A nanobody on the DUF2605 domain: reading an interface step by step

The target, a DUF2605 domain-containing protein from Cyanophyceae: MNNSELLKQVLDPLLEDYHYWFDRSQELLESGPLEVISAADQSQLLAQVRDAQAELRAAESLYRLSENEVGIDPKLMAKWHRLLMACADLGLKYRQHRYPAE
The starting binder, a nanobody: QVQLVESGGGLVQAGGSLRLSCAASGSVSRIDDMGWYRQAPGKERELVAAINSNSPLTYYADSVKGRFTISRDNAKNTVYLQMNSLKPEDTAVYYCAAYTLRTDDQYWGQGTQVTVSS

A model of the two together, with the target as the first chain:
């Protein structure tokens, strides 16, 4: 298996997941005040998600221009993972607030 | 549809410099990255340098770091490769390439010969 085939096996599923979950996070953060987080913190988190989406597009386009030979910086992916973890935690808190246990 | 026109290749002695230009025309607003590949006789082509259209992200192959600089003039839709401290192993045909992420399309220029004599 050559380098580009190995990177495709690892990166293509990750890129699909990053796009999907950042898109879901953006939709949640844009849906209105969530109330489980301050308006200022919500606005800052939304800005971080939008910045990550731009970073993702730039890194992906280089990966594709290189015909899948140039990978993505692991430090950048770690940053995206931490951001998605924060968004997932917020999503859980929001659902618990909106649909409390009976 | 994107068209790429390269210029600036030629013959130069080792230690010399050349500047390559690649002008893009057509659907240029859709270009996400532009870069330079090179191919020497009997070798596979390699990506030498790339620059993102909308961010400061750049890429350089290890063999050219510190010697080559890629830059972009957005007003002219033109990308430049400044090649300094040239070596005989830099001898190749240099191709401009552009990538559009939304359509998954890669476009190529005609190529320009760079020959570095010892």
């Amino acid at each position: 298996m050559n380098n580009s085939e190995l990177l495709k096996q690892v990166l293509d599923p990750l890129l699909e997941d990053y796009h999907y979950w950042f898109d879901r996070s953006q939709e949640l953060l844009e849906s209105g005040p969530l109330e489980v987080i301050s308006a200022a913190d919500q606005s800052q988190l939304l800005a971080q998600v939008r910045d990550a989406q731009a970073e993702l597009r730039a890194a992906e386009s280089l990966y594709r221009l290189s015909e899948n030979e140039v990978g993505i910086d692991p430090k950048l992916m770690a940053k995206w993972h931490r951001l998605l973890m924060a968004c997932a935690d917020l999503g859980l808190k929001y659902r618990q607030h909106r649909y409390p246990a009976e | 549809q994107v068209q790429l026109v390269e210029s600036g290749g030629g013959l130069v002695q080792a230690g010399g410099s050349l500047r390559l230009s690649c002008a893009a025309s057509g659907s240029v607003s859709r270009i996400d990255d532009m870069g330079w590949y090179r191919q020497a006789p009997g070798k596979e082509r390699e990506l030498v340098a790339a620059i993102n259209s909308n961010s400061p992200l750049t890429y350089y192959a290890d063999s050219v770091k510190g010697r080559f600089t890629i830059s972009r003039d957005n007003a002219k839709n033109t990308v430049y490769l400044q090649m300094n401290s040239l070596k005989p192993e830099d001898t190749a045909v240099y191709y401009c390439a552009a990538y559009t992420l939304r359509t998954d399309d890669q476009y190529w220029g005609q190529g320009t010969q760079v020959t570095v004599s010892s």

Both chains are numbered sequentially from their first residue, so the nanobody numbers follow no antibody scheme. Everything said here about binding, structures and outcomes alike, comes from computed predictions; nothing has been measured.

The site lies mostly on helical parts of the target, from A54 to S66, with E67 and V70 in loops. It mixes small residues (A58, S61), greasy ones (L62, L65) and charged ones (R57, E60, R64, E67). In the starting model, the binder's D33 hydrogen-bonds to S61 and to the backbone of L62, and N52 hydrogen-bonds to S61 while resting against A58. L57 and Y59 cover L62, with L57 also reaching A58 and Y59 reaching V70. From CDR3, Y99 lies over S61, R64 and L65, L101 sits against R57 and E60, and Q106 holds the backbone of L65. Three framework residues help: R45 forms a salt bridge with E67, Y37 hydrogen-bonds to the backbone of L65, and L47 meets S66.

1. The first step makes one CDR3 mutation, A98K. The modelled interface deteriorates sharply, and the starting design remains the working design. A98 is a small side chain that only grazes the target's L65. With K98 the model finds no placement it trusts, so there are no new contacts to read. A long, charged lysine probably suits this greasy neighbourhood poorly.

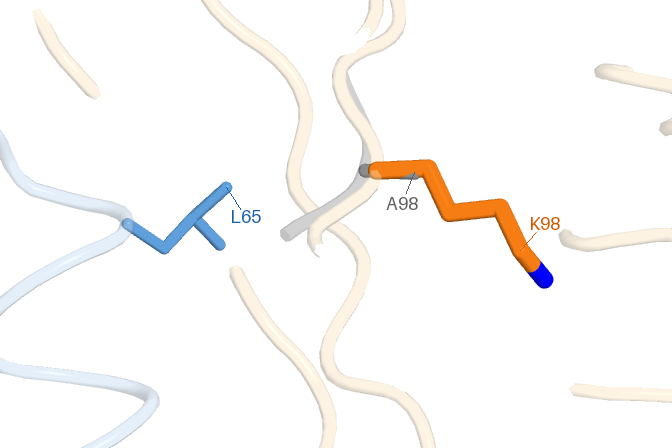
Close-up of A98K laid onto the earlier design's pose, with the old side chain gray, the new one orange and the target's L65 blue. These views use one predicted model apiece and draw its polar contacts as dashes; only those that persist from model to model count as bonds in the text.

2. Next come three CDR3 mutations together, Y99L/D104S/Q106R. The modelled interaction gets much weaker, and the mutations are dropped. Y99 had covered the target's S61, R64 and L65, and Q106 had held the backbone of L65; D104 had no steady partner. The new model gives no reliable pose, so it cannot say which replacement does the harm.

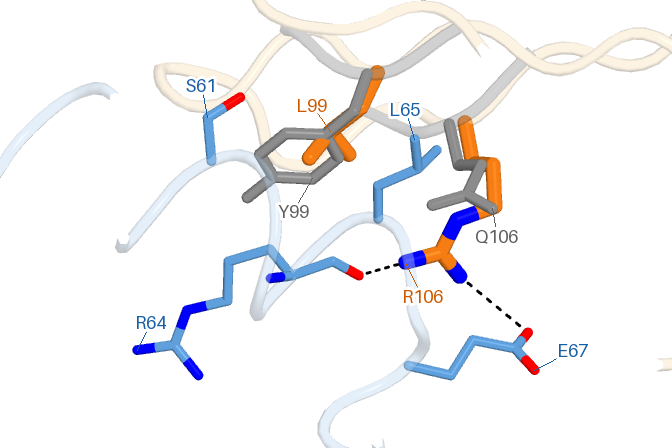
Close-up of Y99L and Q106R, with the target's S61, R64, L65 and E67.

3. This step pairs G35E in CDR1 with A50G in CDR2. Again the modelled interface deteriorates by a large margin, and the working design is unchanged. G35 lightly meets the target's L65, and A50 lightly meets L62 and L65. Neither new residue has a dependable position. A charged glutamate near L65 is a likely problem, but A50G cannot be cleared.

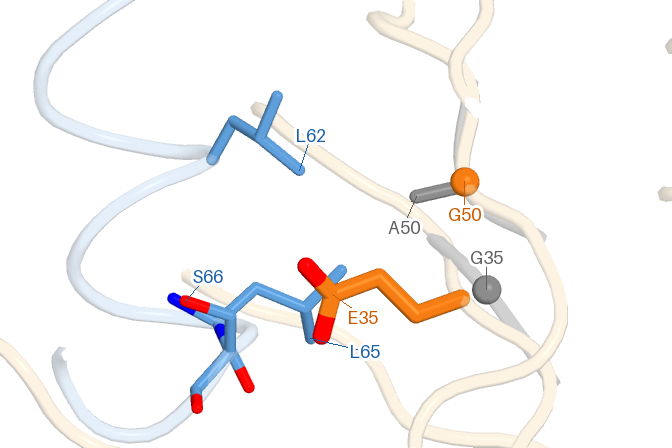
Close-up of G35E and A50G laid onto the earlier design's pose, with the target's L62, L65 and S66.

4. A50F tests that CDR2 position alone. The modelled interaction becomes far weaker, so A50 stays. The alanine sits lightly beside the target's L62 and L65. Phenylalanine is greasy enough for those leucines, but it is much larger, and the predicted pose is lost. Size, rather than polarity, is the likelier fault.

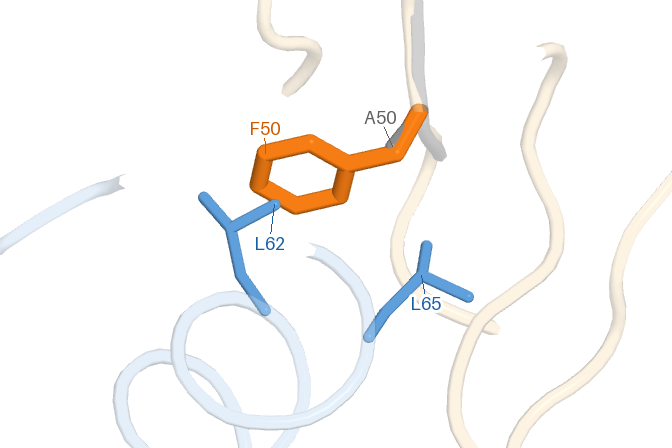
Close-up of A50F laid onto the earlier design's pose, with the target's L62 and L65.

5. L57I in CDR2 is now joined by Y99R in CDR3. The result is a steep decline in the modelled interface, and neither mutation is kept. L57 had rested on the target's A58 and L62, Y99 on S61, R64 and L65. No trustworthy contacts replace them. R99 would bring positive charge towards the target's R64, a plausible source of repulsion, though L57I changes at the same time.

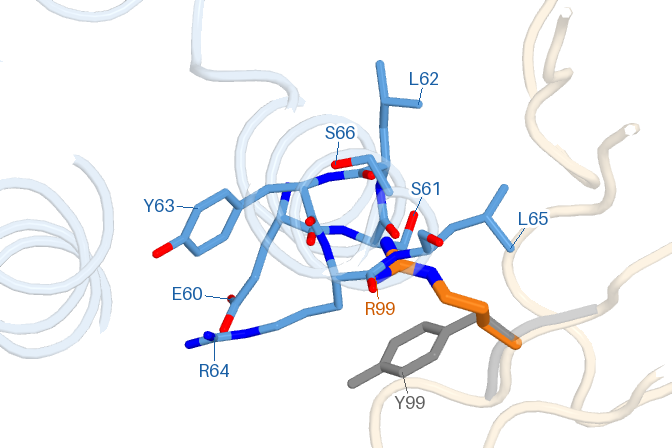
Close-up of Y99R laid onto the earlier design's pose, with the target's E60, S61, L62, Y63, R64, L65 and S66.

6. Three CDR3 mutations arrive together: Y99L/T100V/D105T. The modelled interface improves, and all three enter the working design. L99 keeps the tyrosine's contacts with the target's S61, R64 and L65, while the unchanged L101 now also touches S61. Positions 100 and 105 have no steady target contact before or after. A greasy leucine plausibly suits L65, but the gain belongs to the trio.

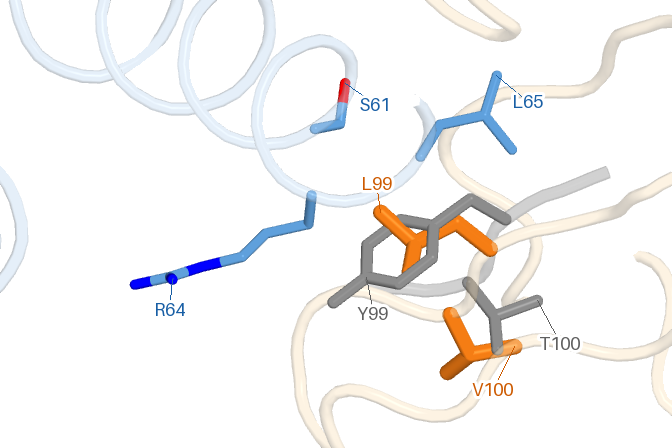
Close-up of Y99L and T100V, with the target's S61, R64 and L65.

7. D32S in CDR1 and N52W in CDR2 are tried on this new background. The modelled interaction weakens severely, and both are set aside. D32 only brushes the target's S61, whereas N52 hydrogen-bonds to S61 and rests against A58. With the pair in place, no pose is convincing. Tryptophan is far bulkier than asparagine and may not fit beside these small residues, though D32S could contribute.

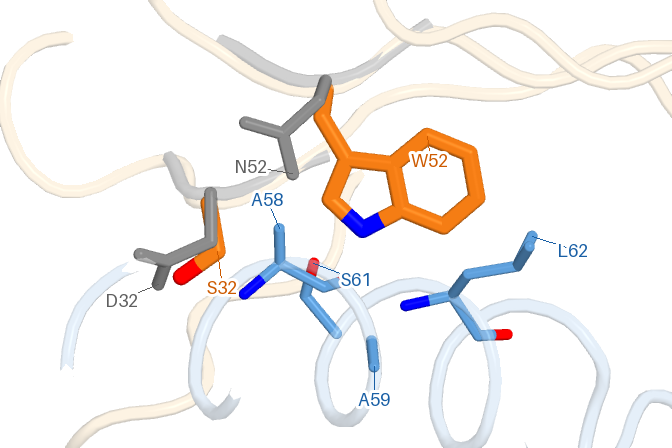
Close-up of N52W and D32S laid onto the earlier design's pose, with the target's A58, A59, S61 and L62.

8. This step combines S55T in CDR2 with Q106R in CDR3. The modelled interface gets better, and both mutations are carried forward. T55 still just grazes the target's A58. At 106 the change is clearer: the glutamine's hydrogen bond to the backbone of L65 gives way to one with the backbone of R64, and R106 adds a salt bridge with E67 while still touching L65. Opposite charges offer a sensible reason, although S55T came along too. L99 and R106, both present in the failed second step, now coexist in the working design.

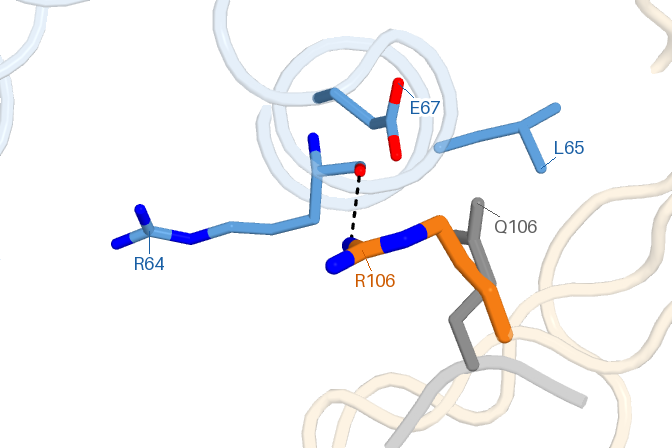
Close-up of Q106R, with the target's R64, L65 and E67.

9. A97S is a single, very small CDR3 mutation. Even so, the modelled interaction becomes much weaker, and A97 is retained. The alanine makes only slight contact with the target's L65, and S97 yields no pose worth reading. The listed contacts do not account for so large a drop.

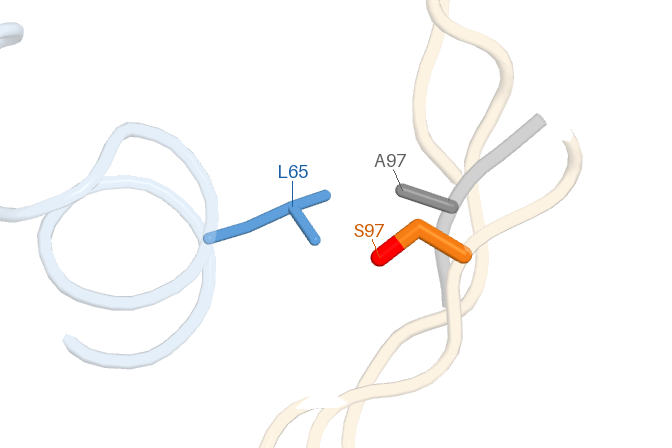
Close-up of A97S, with the target's L65.

10. N52F joins A98M and L101E. The modelled interface deteriorates, though less drastically than in the earlier setbacks, and the working design stands. Here a pose survives. F52 touches the target's S61 and L62 but gives up N52's hydrogen bond to S61 and its contact with A58. L101 had met R57, E60, S61 and R64; E101 holds none of them, and M98 has no steady contact. D33 also loses its hydrogen bond to the backbone of L62 and its contact with L65, and L57 leaves A58. Y37 and L47 gain L65, and R102 reaches H19, without making up the difference. Replacing a greasy leucine with a charged residue next to E60 probably hurts, but the three changes are not separated.

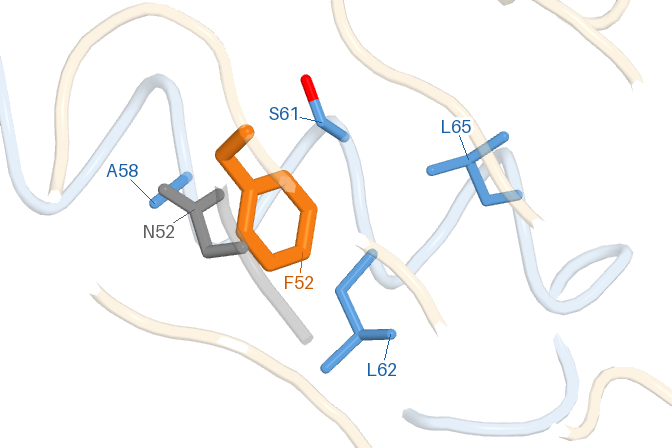
Close-up of N52F, with the target's A58, S61, L62 and L65.

11. L99I/L101V/R106I changes three CDR3 contact residues at once. The modelled interaction collapses, and none of them is adopted. L99 had covered the target's S61, R64 and L65, and L101 had spanned R57, E60, S61 and R64. The model offers no credible replacement contacts. Isoleucine at 106 has no charge with which to keep the salt bridge to E67, which probably accounts for part of the loss.

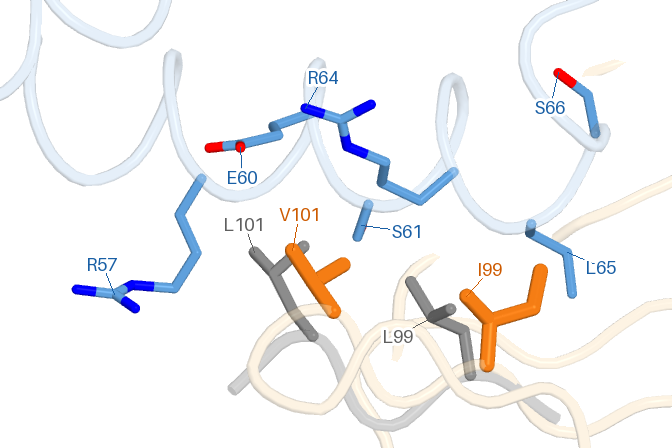
Close-up of L101V and L99I laid onto the earlier design's pose, with the target's R57, E60, S61, R64, L65 and S66.

12. D32L, N52Y and L101V span all three CDRs. Once more there is a large deterioration in the modelled interface, and the working design stays put. D32 had brushed the target's S61, N52 had hydrogen-bonded to it, and L101 had reached four target residues. No firm pose remains. Valine is smaller than leucine and may cover less of that surface, but the blame is shared among three mutations.

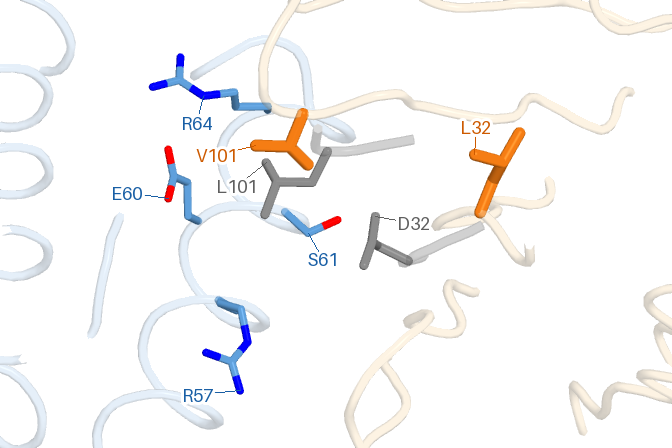
Close-up of L101V and D32L, with the target's R57, E60, S61 and R64.

13. D33T changes one CDR1 residue on its own. The modelled interface improves, and T33 joins the working design. Threonine keeps the hydrogen bond to the target's S61 and the contacts with S61 and L65, but loses the aspartate's hydrogen bond to the backbone of L62. Nearby, T55 now settles against A58 and L57 regains L62, while L101 lets go of R64. Removing a negative charge beside greasy L65 may outweigh the lost bond.

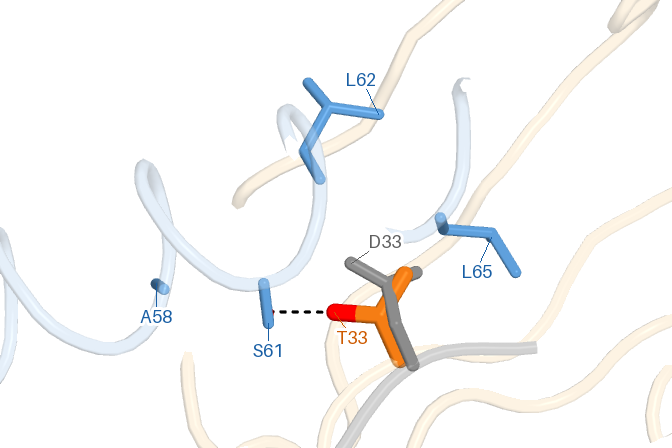
Close-up of D33T, with the target's A58, S61, L62 and L65.

14. V28T in CDR1 is paired with D104N in CDR3. The modelled interaction stays about as strong as before, so the working design is not replaced. Position 28 has no steady target contact with either residue. D104 and N104 both graze the target's R64, and such light contact probably leaves little to gain or lose.

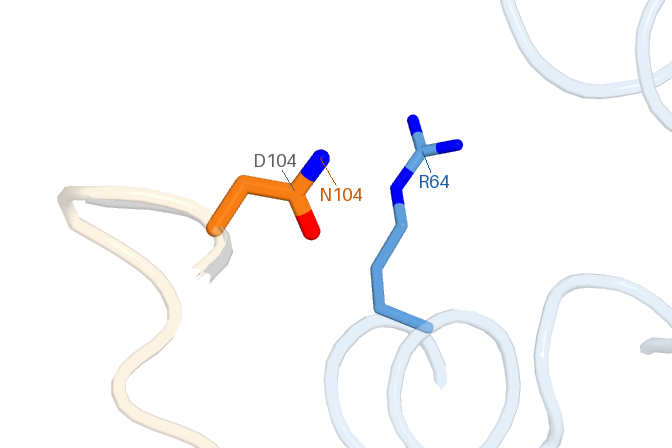
Close-up of D104N, with the target's R64.

15. D104N returns, now with R30S and S53L. The modelled interface again holds roughly level, and the mutations are not carried forward. Positions 30 and 53 lack steady target contacts before and after, and N104 once more only skims R64. With so little touching the target, a flat result is unsurprising.

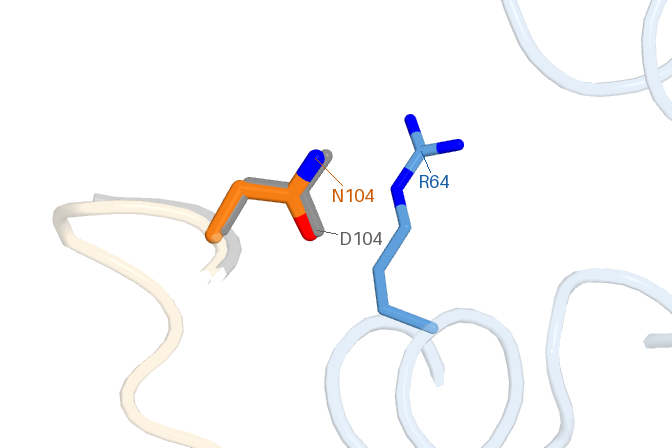
Close-up of D104N, with the target's R64.

16. D32F, T55N and L101R are made together. The modelled interaction becomes dramatically weaker, and all three are rejected. D32 had brushed the target's S61, T55 had rested on A58, and L101 had covered R57, E60 and S61. Their replacements have no reliable pose. R101 would put positive charge close to R57, a possible source of repulsion, but the other two mutations may matter as well.

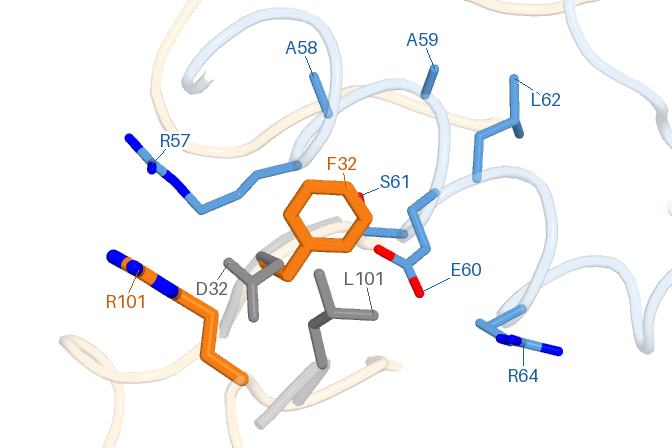
Close-up of L101R and D32F laid onto the earlier design's pose, with the target's R57, A58, A59, E60, S61, L62 and R64.

The overall best is therefore the working design from step 13, which carries D33T/S55T/Y99L/T100V/D105T/Q106R. Its modelled interface is far better than the starting one, and its predicted pose is confident.

The final binder: QVQLVESGGGLVQAGGSLRLSCAASGSVSRIDTMGWYRQAPGKERELVAAINSNTPLTYYADSVKGRFTISRDNAKNTVYLQMNSLKPEDTAVYYCAALVLRTDTRYWGQGTQVTVSS

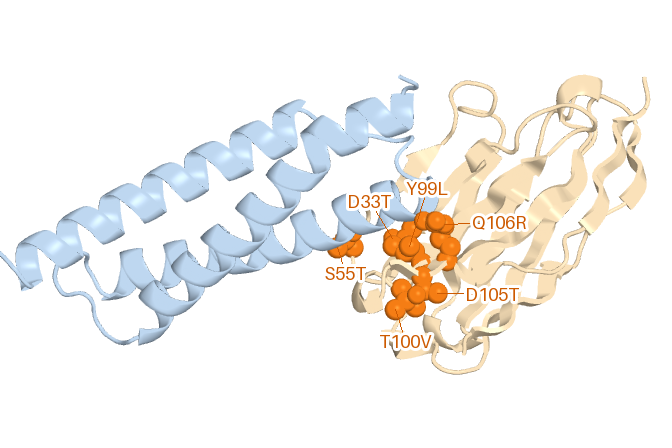
The whole final complex, with the target pale blue, the binder pale orange and the side chains that differ from the start as orange spheres.

What does this target want from a binder? Over L65, S61 and R64, the predictions favor a greasy leucine at 99; arginine there appears only in a failed pair. They also favor leucine at 101, against R57, E60 and S61: valine, glutamate and arginine all accompany losses, though never alone. Near E67, they favor positive charge, from R45 and from R106, whose gain came alongside S55T.

Around S61 and A58, the predictions favor compact polar side chains. Threonine at 33 is the clearest case, because it was tested alone. Asparagine at 52 looks worth keeping, since tryptophan, phenylalanine and tyrosine each appear in weaker combinations. Threonine at 55 and leucine at 57 complete the contact with A58.

Beside L62 and L65, the predictions favor keeping alanine at 50, 97 and 98. A50F, A97S and A98K each fail on their own, so even small changes deserve caution here. Position 104 tolerates asparagine in two combinations, and 28, 30 and 53 also accept the changes tried, but none of these brings a predicted gain. Y37, L47 and Y59 were never varied, so their importance is inferred from contacts alone.